Biochemist: What surface does the binder cover? The target is a JAB domain-containing protein: MWKQEAEKHFQGCKPAEGCGLLAEKDGKEFFWPCKNLASHLDVEITFAIDPLDYAACEDSGAEVLAVIHSHVEGGAEPSEADKKNCRIFMLDWYIYSIQDDNWHYMETELC

The starting binder is a nanobody, numbered sequentially rather than by an antibody scheme: EVQLVESGGGLVQAGGSLRLSCVASGITYRPLFQAWYRQPPGNERDWVATILDDDIIYADSVKGRFTVSRDNAKNTLYLQMNSLEPEDTATYYCWDMRSNIWGQGTLVTVSS

The predicted pose of the binder on its target:
């Protein structure tokens, strides 16, 4: 199940926010782990998915359904930055709160 | 059909500057998520910079020396490279998220 795979990836990314994609190929959904480029930079933003990982997912023939990322502290509610990223990607969005062990889902049309 | 074409590469002495261009054709949308990568000879592609709408982030190795800008009227993404070092020698590629297209690259060679 992709949520369990995502949660495992996010635990390994701590203390940084983790990220990845929900993808589908041949009628099967799966988690595609991605590097968060902001995780090791001296920058103000906390989320920047690695373009190479994004491109590789599509190059594999999968359809990207959503972007997924974690909040280490705080709840799963999207920040204003999260909403902006959702509008940029034009994809559905999932947020997992490690602290609260719960998920939040946004449809791209509601961002 | 979307195509990306990089240009502006060449041979430059250490300490010099170059400006790379990435011209997109066939785009019917406003690009919001684009990136620059480089591939040093015999190595894997390394991330250089990402632009997310109006937010730009840089790899630590280029921060302060390289500047990304975009001219949407010309569908062109720029990389201004200053204070070039031999370690910057690479083929430079641009990428666009919505099309998932890479350019063919432009070679930058920095001599000591």

Structural biologist: A largely hydrophobic patch of the target: a loop bearing Leu37, Leu41, Val43 and Ile45, a helix with Pro51, Leu52 and Tyr54, and another with Ile88 and Phe89. Charged residues such as Glu58, Asp59 and Lys84 border it. Every structure and outcome here is computed, and none is measured experimentally.

Biochemist: By your estimate, do the binder substitutions isoleucine 57 to valine and methionine 97 to phenylalanine strengthen, weaken or preserve binding?

Structural biologist: Weaken, by this estimate. In CDR2, the shorter Val57 keeps target Ile45 but trades Val43 for Leu41. In CDR3, Phe97 meets target Tyr54 and Phe89 as methionine does, but binder Trp95 loses Tyr54, perhaps displaced by the rigid ring.

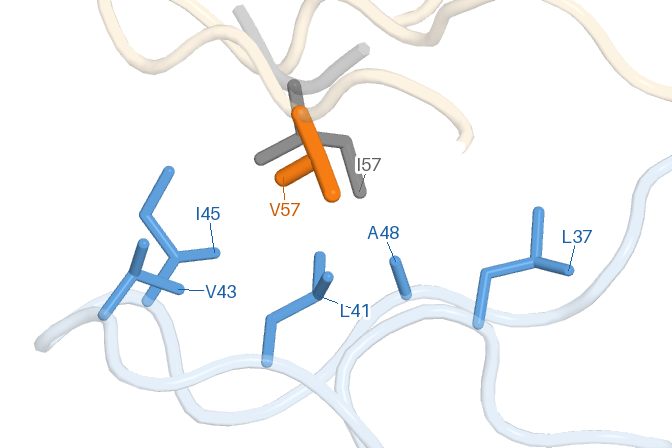
Isoleucine 57 to valine near target Leu41, Val43 and Ile45, with the old side chain gray, the new orange and target residues blue. Only one of the repeated predictions is pictured each time, with dashes for its possible hydrogen bonds; only those that persist from model to model count as bonds in the text.

Biochemist: Is a variant with alanine 35 to serine, leucine 52 to arginine and aspartate 53 to glutamate worse than the parent sequence?

Structural biologist: Yes, predicted worse, and it docks differently. Ser35 loses alanine's contact with target Pro51, and Glu53 loses Lys84 and Ile88. Arg52 leaves target Ile88 for a salt bridge with Glu58. The greater polarity may suit this patch poorly.

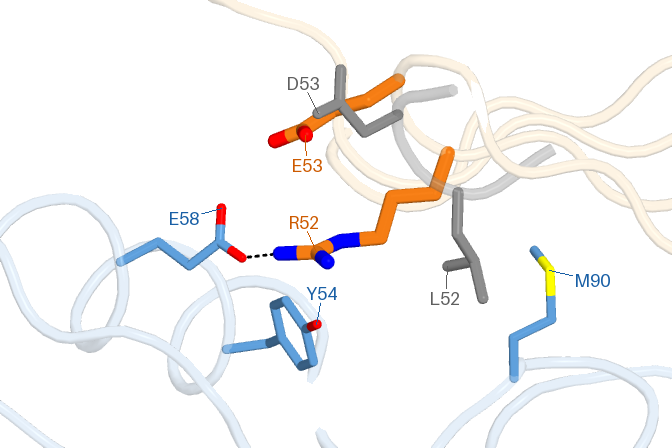
Leucine 52 to arginine and aspartate 53 to glutamate near target Tyr54, Glu58 and Met90, with the old binder overlaid on the new pose.

Biochemist: Do phenylalanine 33 to tyrosine, aspartate 53 to asparagine and asparagine 100 to glycine cost affinity?

Structural biologist: Yes, a large predicted loss, with no reliable placement. In the parent sequence, CDR1's Phe33 rests on target Pro51 and Phe89, Asp53 touches Lys84 and Ile88, and Asn100 hydrogen-bonds to Glu58 and Asp59. Glycine cannot make those side-chain bonds, though any of the substitutions could be responsible.

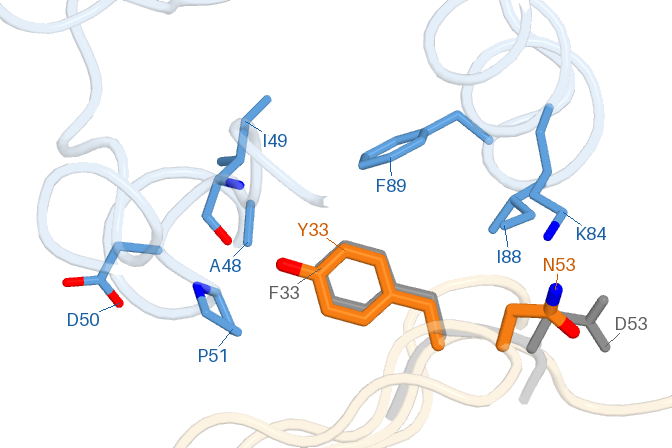
Phenylalanine 33 to tyrosine and aspartate 53 to asparagine near target Pro51, Lys84, Ile88 and Phe89.

Biochemist: Predict how affinity shifts with isoleucine 57 to valine and methionine 97 to tyrosine.

Structural biologist: Downward; it likely drops. Tyr97 keeps target Tyr54 and Phe89 and adds a hydrogen bond to Phe89's backbone. Yet Val57 again loses target Val43, and binder Trp95 loses Tyr54. Both aromatic substitutions come with Val57, so their effects remain entangled.

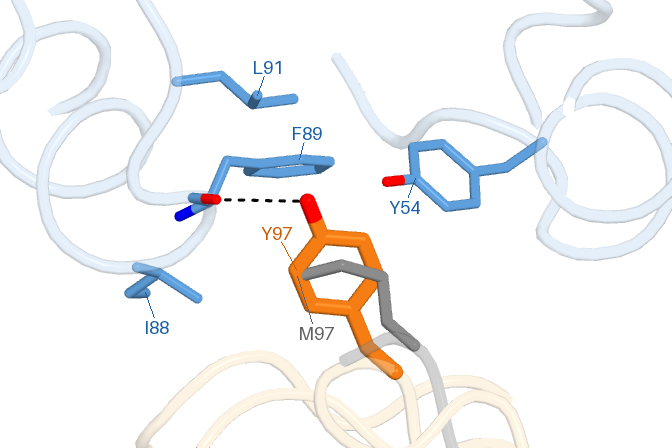
Methionine 97 to tyrosine near target Tyr54 and Phe89.

Biochemist: Which way do aspartate 55 to asparagine, arginine 98 to proline and asparagine 100 to glutamine push binding?

Structural biologist: Sharply downward in the prediction, which finds no dependable docking. Neutralizing Asp55 removes its salt bridge with target Lys84. Proline replaces an arginine touching target Met90 and may distort CDR3, while glutamine may overreach Asn100's partners, Glu58 and Asp59.

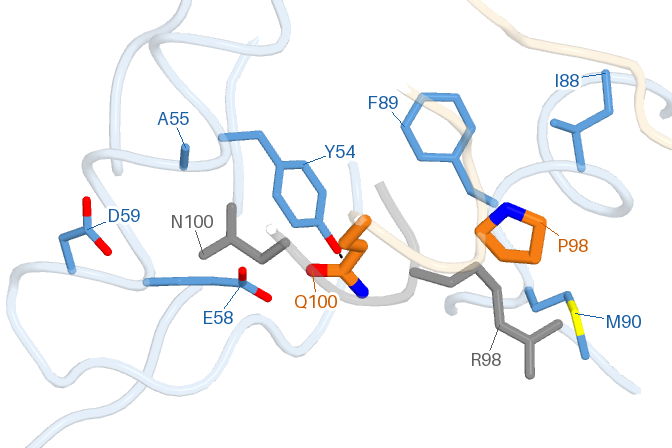
Asparagine 100 to glutamine and arginine 98 to proline near target Glu58, Asp59 and Met90.

Biochemist: What is your estimate for leucine 32 to valine, leucine 52 to tyrosine and aspartate 55 to asparagine?

Structural biologist: Weaker binding, by this estimate. Val32 keeps target Ile88, while Tyr52 moves from Ile88 to Ile45 and Ala48. Asn55 leaves target Lys84 for Ile45, and binder Asp53 takes over the salt bridge. These contacts don't clearly explain the decline.

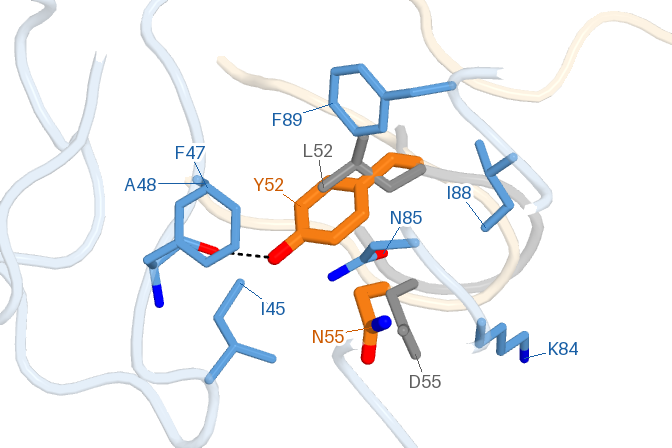
Leucine 52 to tyrosine and aspartate 55 to asparagine near target Ile45, Ala48, Lys84 and Ile88.

Biochemist: Is the variant with phenylalanine 33 to isoleucine and asparagine 100 to leucine worse than the parent sequence?

Structural biologist: Yes, predicted far worse, with its position unresolved. Isoleucine lacks the flat ring that meets target Pro51 and Phe89. Leucine resembles asparagine in size, but its side chain cannot hydrogen-bond to target Glu58 or Asp59. Either could matter.

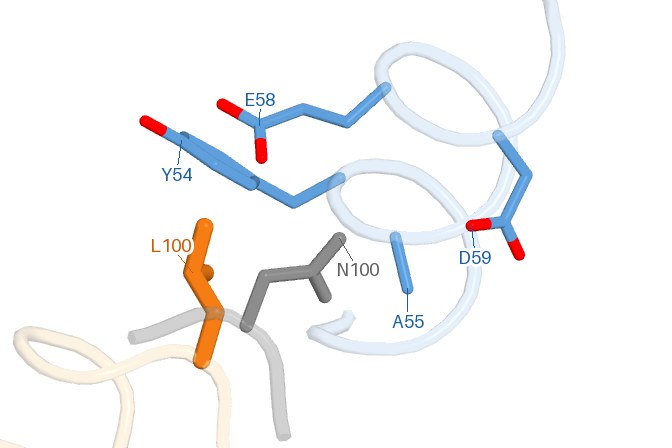
Asparagine 100 to leucine near target Ala55, Glu58 and Asp59.

Biochemist: Does the variant with leucine 32 to valine and leucine 52 to tryptophan lose affinity?

Structural biologist: No, it gains predicted affinity and becomes the parent sequence. Both leucines touch target Ile88. Val32 adds Phe89, while Trp52 instead spans target Phe47, Ala48, Ile49 and Phe89, suggesting that its broad ring fills hydrophobic space leucine leaves open. The salt bridge to target Lys84 passes from binder Asp55 to Asp53 and Asp54.

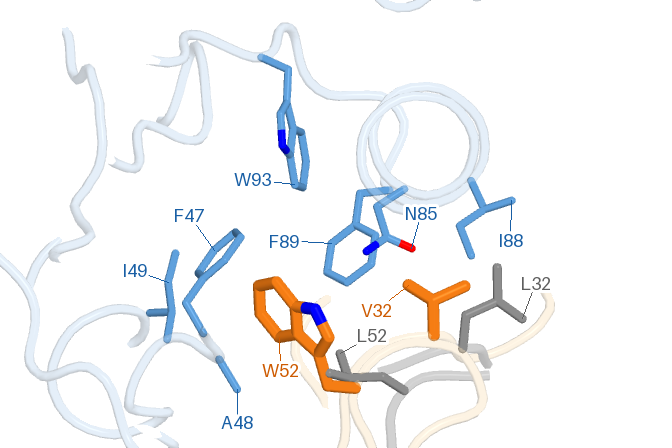
Leucine 52 to tryptophan and leucine 32 to valine near target Phe47, Ala48, Ile49, Ile88 and Phe89.

Biochemist: Predict the shift in affinity for aspartate 54 to phenylalanine with isoleucine 57 to arginine.

Structural biologist: Downward; it likely drops steeply, and no trustworthy arrangement emerges. Phenylalanine cannot maintain Asp54's salt bridge with target Lys84. Arginine brings a charge where Ile57 nestles among target Leu37, Leu41, Val43 and Ile45, probably an unfavorable setting.

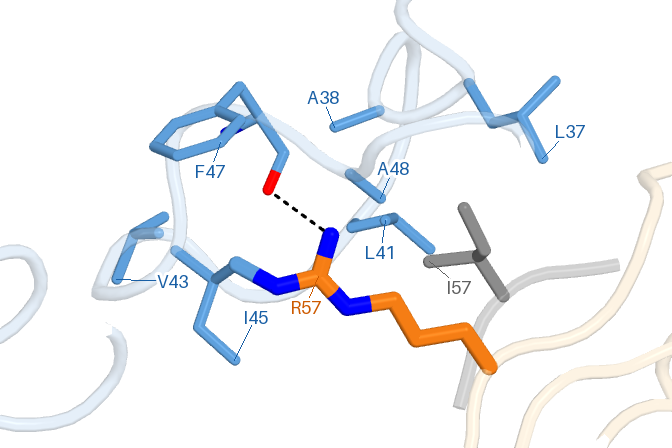
Isoleucine 57 to arginine near target Leu37, Leu41, Val43 and Ile45.

Biochemist: Which way do aspartate 54 to leucine and isoleucine 57 to serine push binding?

Structural biologist: Far downward, as modelled, again without a credible placement. The same salt bridge goes, and small, polar serine offers little to the target's hydrophobic loop. Since both positions change together, neither can be singled out.

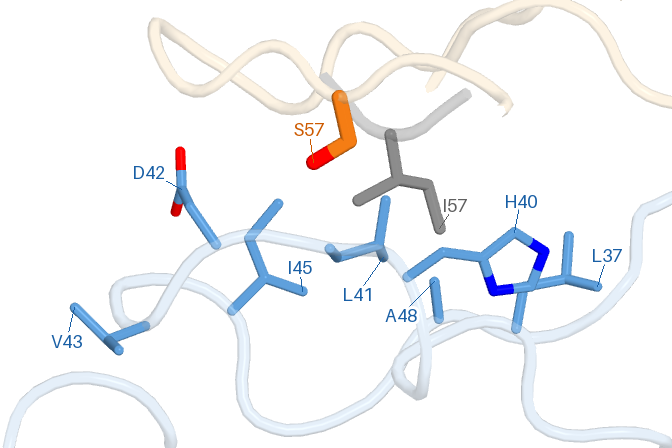
Isoleucine 57 to serine near target Leu37, Leu41, Val43 and Ile45.

Biochemist: Do phenylalanine 33 to methionine and alanine 35 to methionine strengthen, weaken or preserve binding?

Structural biologist: Weaken it greatly, by this estimate, leaving the docking uncertain. In the current parent sequence, Phe33 contacts target Ile49, Pro51, Tyr54 and Phe89, and Ala35 lies against Pro51. Flexible methionine may replace the ring poorly, and may crowd the space alanine occupies.

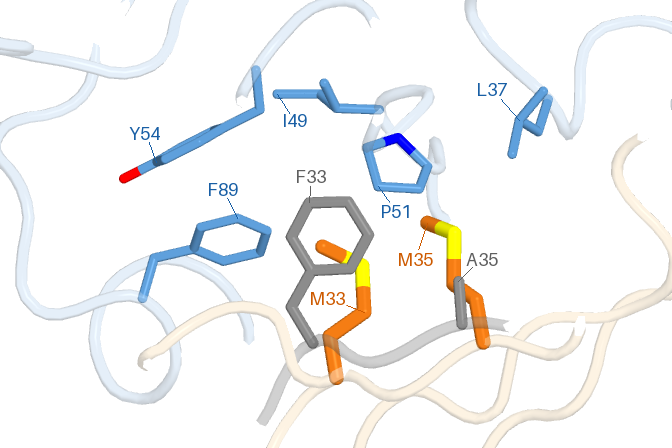
Phenylalanine 33 to methionine and alanine 35 to methionine near target Ile49, Pro51, Tyr54 and Phe89.

Biochemist: Is the variant with tryptophan 52 to methionine, aspartate 54 to asparagine and asparagine 100 to aspartate worse than the parent sequence?

Structural biologist: Yes, predicted much worse, with no convincing complex. It gives up the ring lying against target Phe47 and Phe89, and the charge paired with Lys84. Asp100 also puts negative charge beside target Glu58 and Asp59, which may repel it.

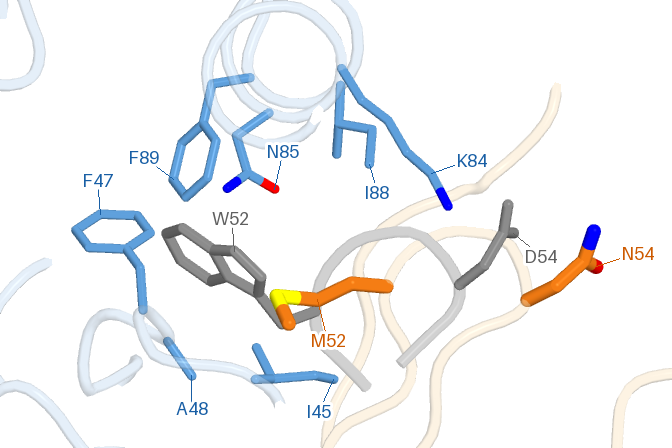
Tryptophan 52 to methionine and aspartate 54 to asparagine near target Phe47, Lys84 and Phe89.

Biochemist: Do threonine 50 to valine, aspartate 53 to glycine and arginine 98 to tyrosine cost affinity?

Structural biologist: No, predicted affinity rises greatly, and this becomes the parent sequence. Val50 swaps a hydroxyl for a methyl and settles against target Pro51, which threonine only grazes. Gly53 surrenders a salt bridge with target Lys84 and merely brushes that helix. Tyr98, like arginine, hydrogen-bonds to the backbone of target Ile88 and Phe89. Binder Trp52 gains a hydrogen bond to target Phe47's backbone, perhaps because glycine lets CDR2 relax, but no substitution is isolated.

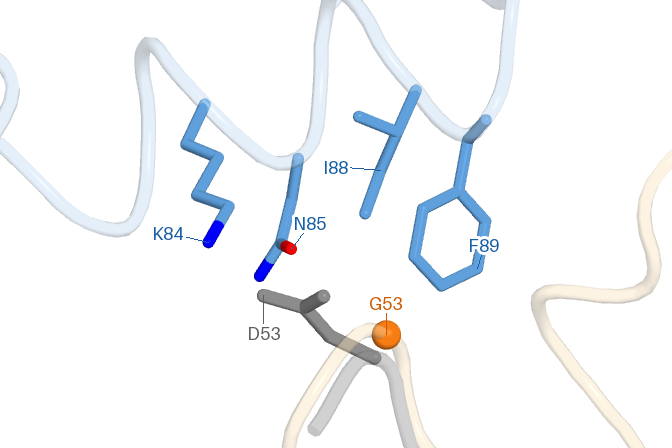
Aspartate 53 to glycine near target Lys84, Asn85, Ile88 and Phe89.

Biochemist: Predict how affinity shifts with valine 32 to leucine and tyrosine 98 to arginine.

Structural biologist: Downward; it likely drops. Both restore starting residues. Leu32 keeps target Ile88 but loses Phe89, and Arg98 only skims Ile88 and Met90, without the backbone hydrogen bonds. That suggests at least one of Val32 and Tyr98 contributes.

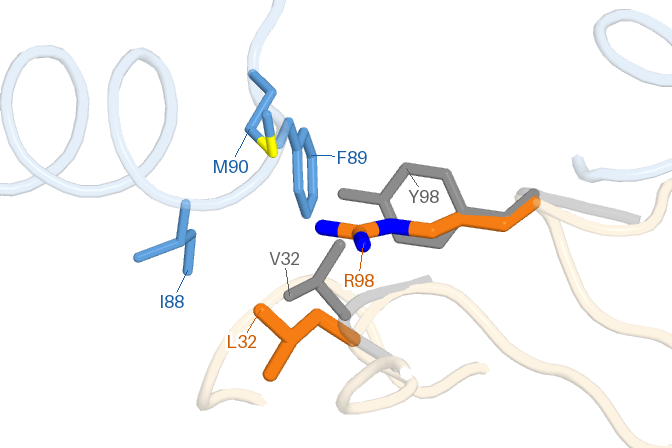
Valine 32 to leucine and tyrosine 98 to arginine near target Ile88, Phe89 and Met90.

Biochemist: Which way do tyrosine 58 to glutamine and methionine 97 to leucine push binding?

Structural biologist: Downward, in the prediction. Binder position 58 has only a glancing contact with target Leu41 either way. Leu97 keeps target Tyr54 but loses Phe89, and binder Tyr98 loses its hydrogen bond to Phe89's backbone. Methionine's longer reach may matter.

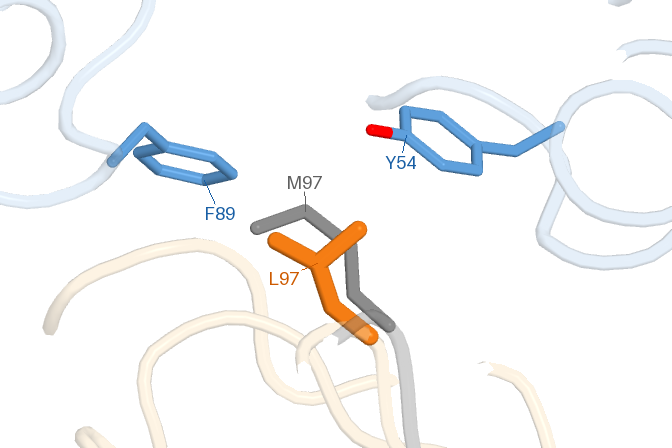
Methionine 97 to leucine near target Tyr54 and Phe89.

Biochemist: What is your estimate for glycine 53 to glutamine with aspartate 55 to leucine?

Structural biologist: Much weaker binding, by this estimate. Gln53 reaches target Lys84, and Leu55 touches Ile45 as aspartate does. However, binder Ile57 loses target Leu37 and Val43, and Trp47 loses Leu41. The added bulk may shift CDR2 away from that loop.

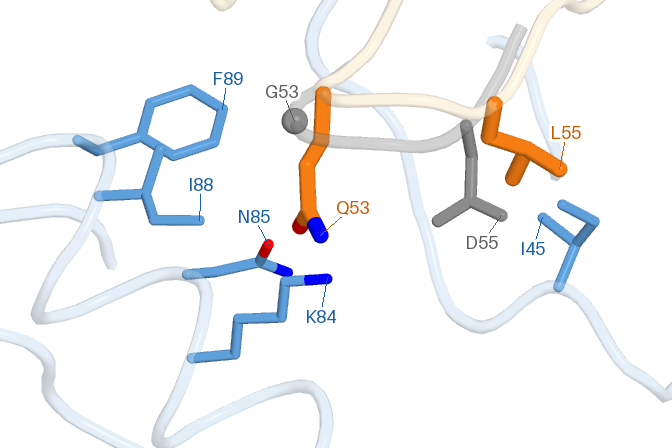
Glycine 53 to glutamine and aspartate 55 to leucine near target Ile45 and Lys84.

Biochemist: Which design is best overall?

Structural biologist: The one carrying leucine 32 to valine, threonine 50 to valine, leucine 52 to tryptophan, aspartate 53 to glycine and arginine 98 to tyrosine. It is predicted to bind far better than the start, with a confidently modelled interface: EVQLVESGGGLVQAGGSLRLSCVASGITYRPVFQAWYRQPPGNERDWVAVIWGDDIIYADSVKGRFTVSRDNAKNTLYLQMNSLEPEDTATYYCWDMYSNIWGQGTLVTVSS

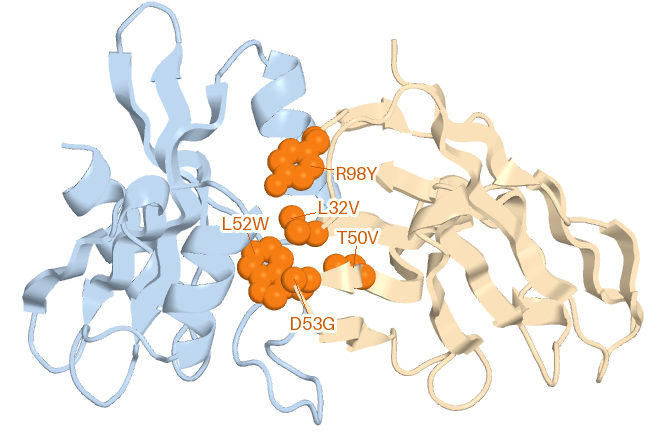
The final complex, with the target pale blue, the binder pale orange and side chains differing from the start as orange spheres.

Biochemist: So what does this target want from a binder?

Structural biologist: The predictions favor a close hydrophobic fit around target Pro51, Tyr54 and Phe89. On the binder, that means aromatic Phe33, Trp52 and Trp95, compact Val32, Ala35 and Val50, and flexible Met97. Ile57 and framework Trp47 cover the target's hydrophobic loop, while framework Tyr37 and Trp102 meet target Leu52.

Among polar contacts, they favor binder Asp54 opposite Lys84, neutral Asn100 beside Glu58 and Asp59, Tyr37 bonding to Asp50, and Tyr98 bonding to the backbone of Ile88 and Phe89. Glycine appears to suit binder position 53.

They disfavor variants that replace Phe33, Asp54 or Asn100, shorten or charge position 57, or put a ring or branch at 97. Those substitutions always come in combination, so each individual preference remains an inference.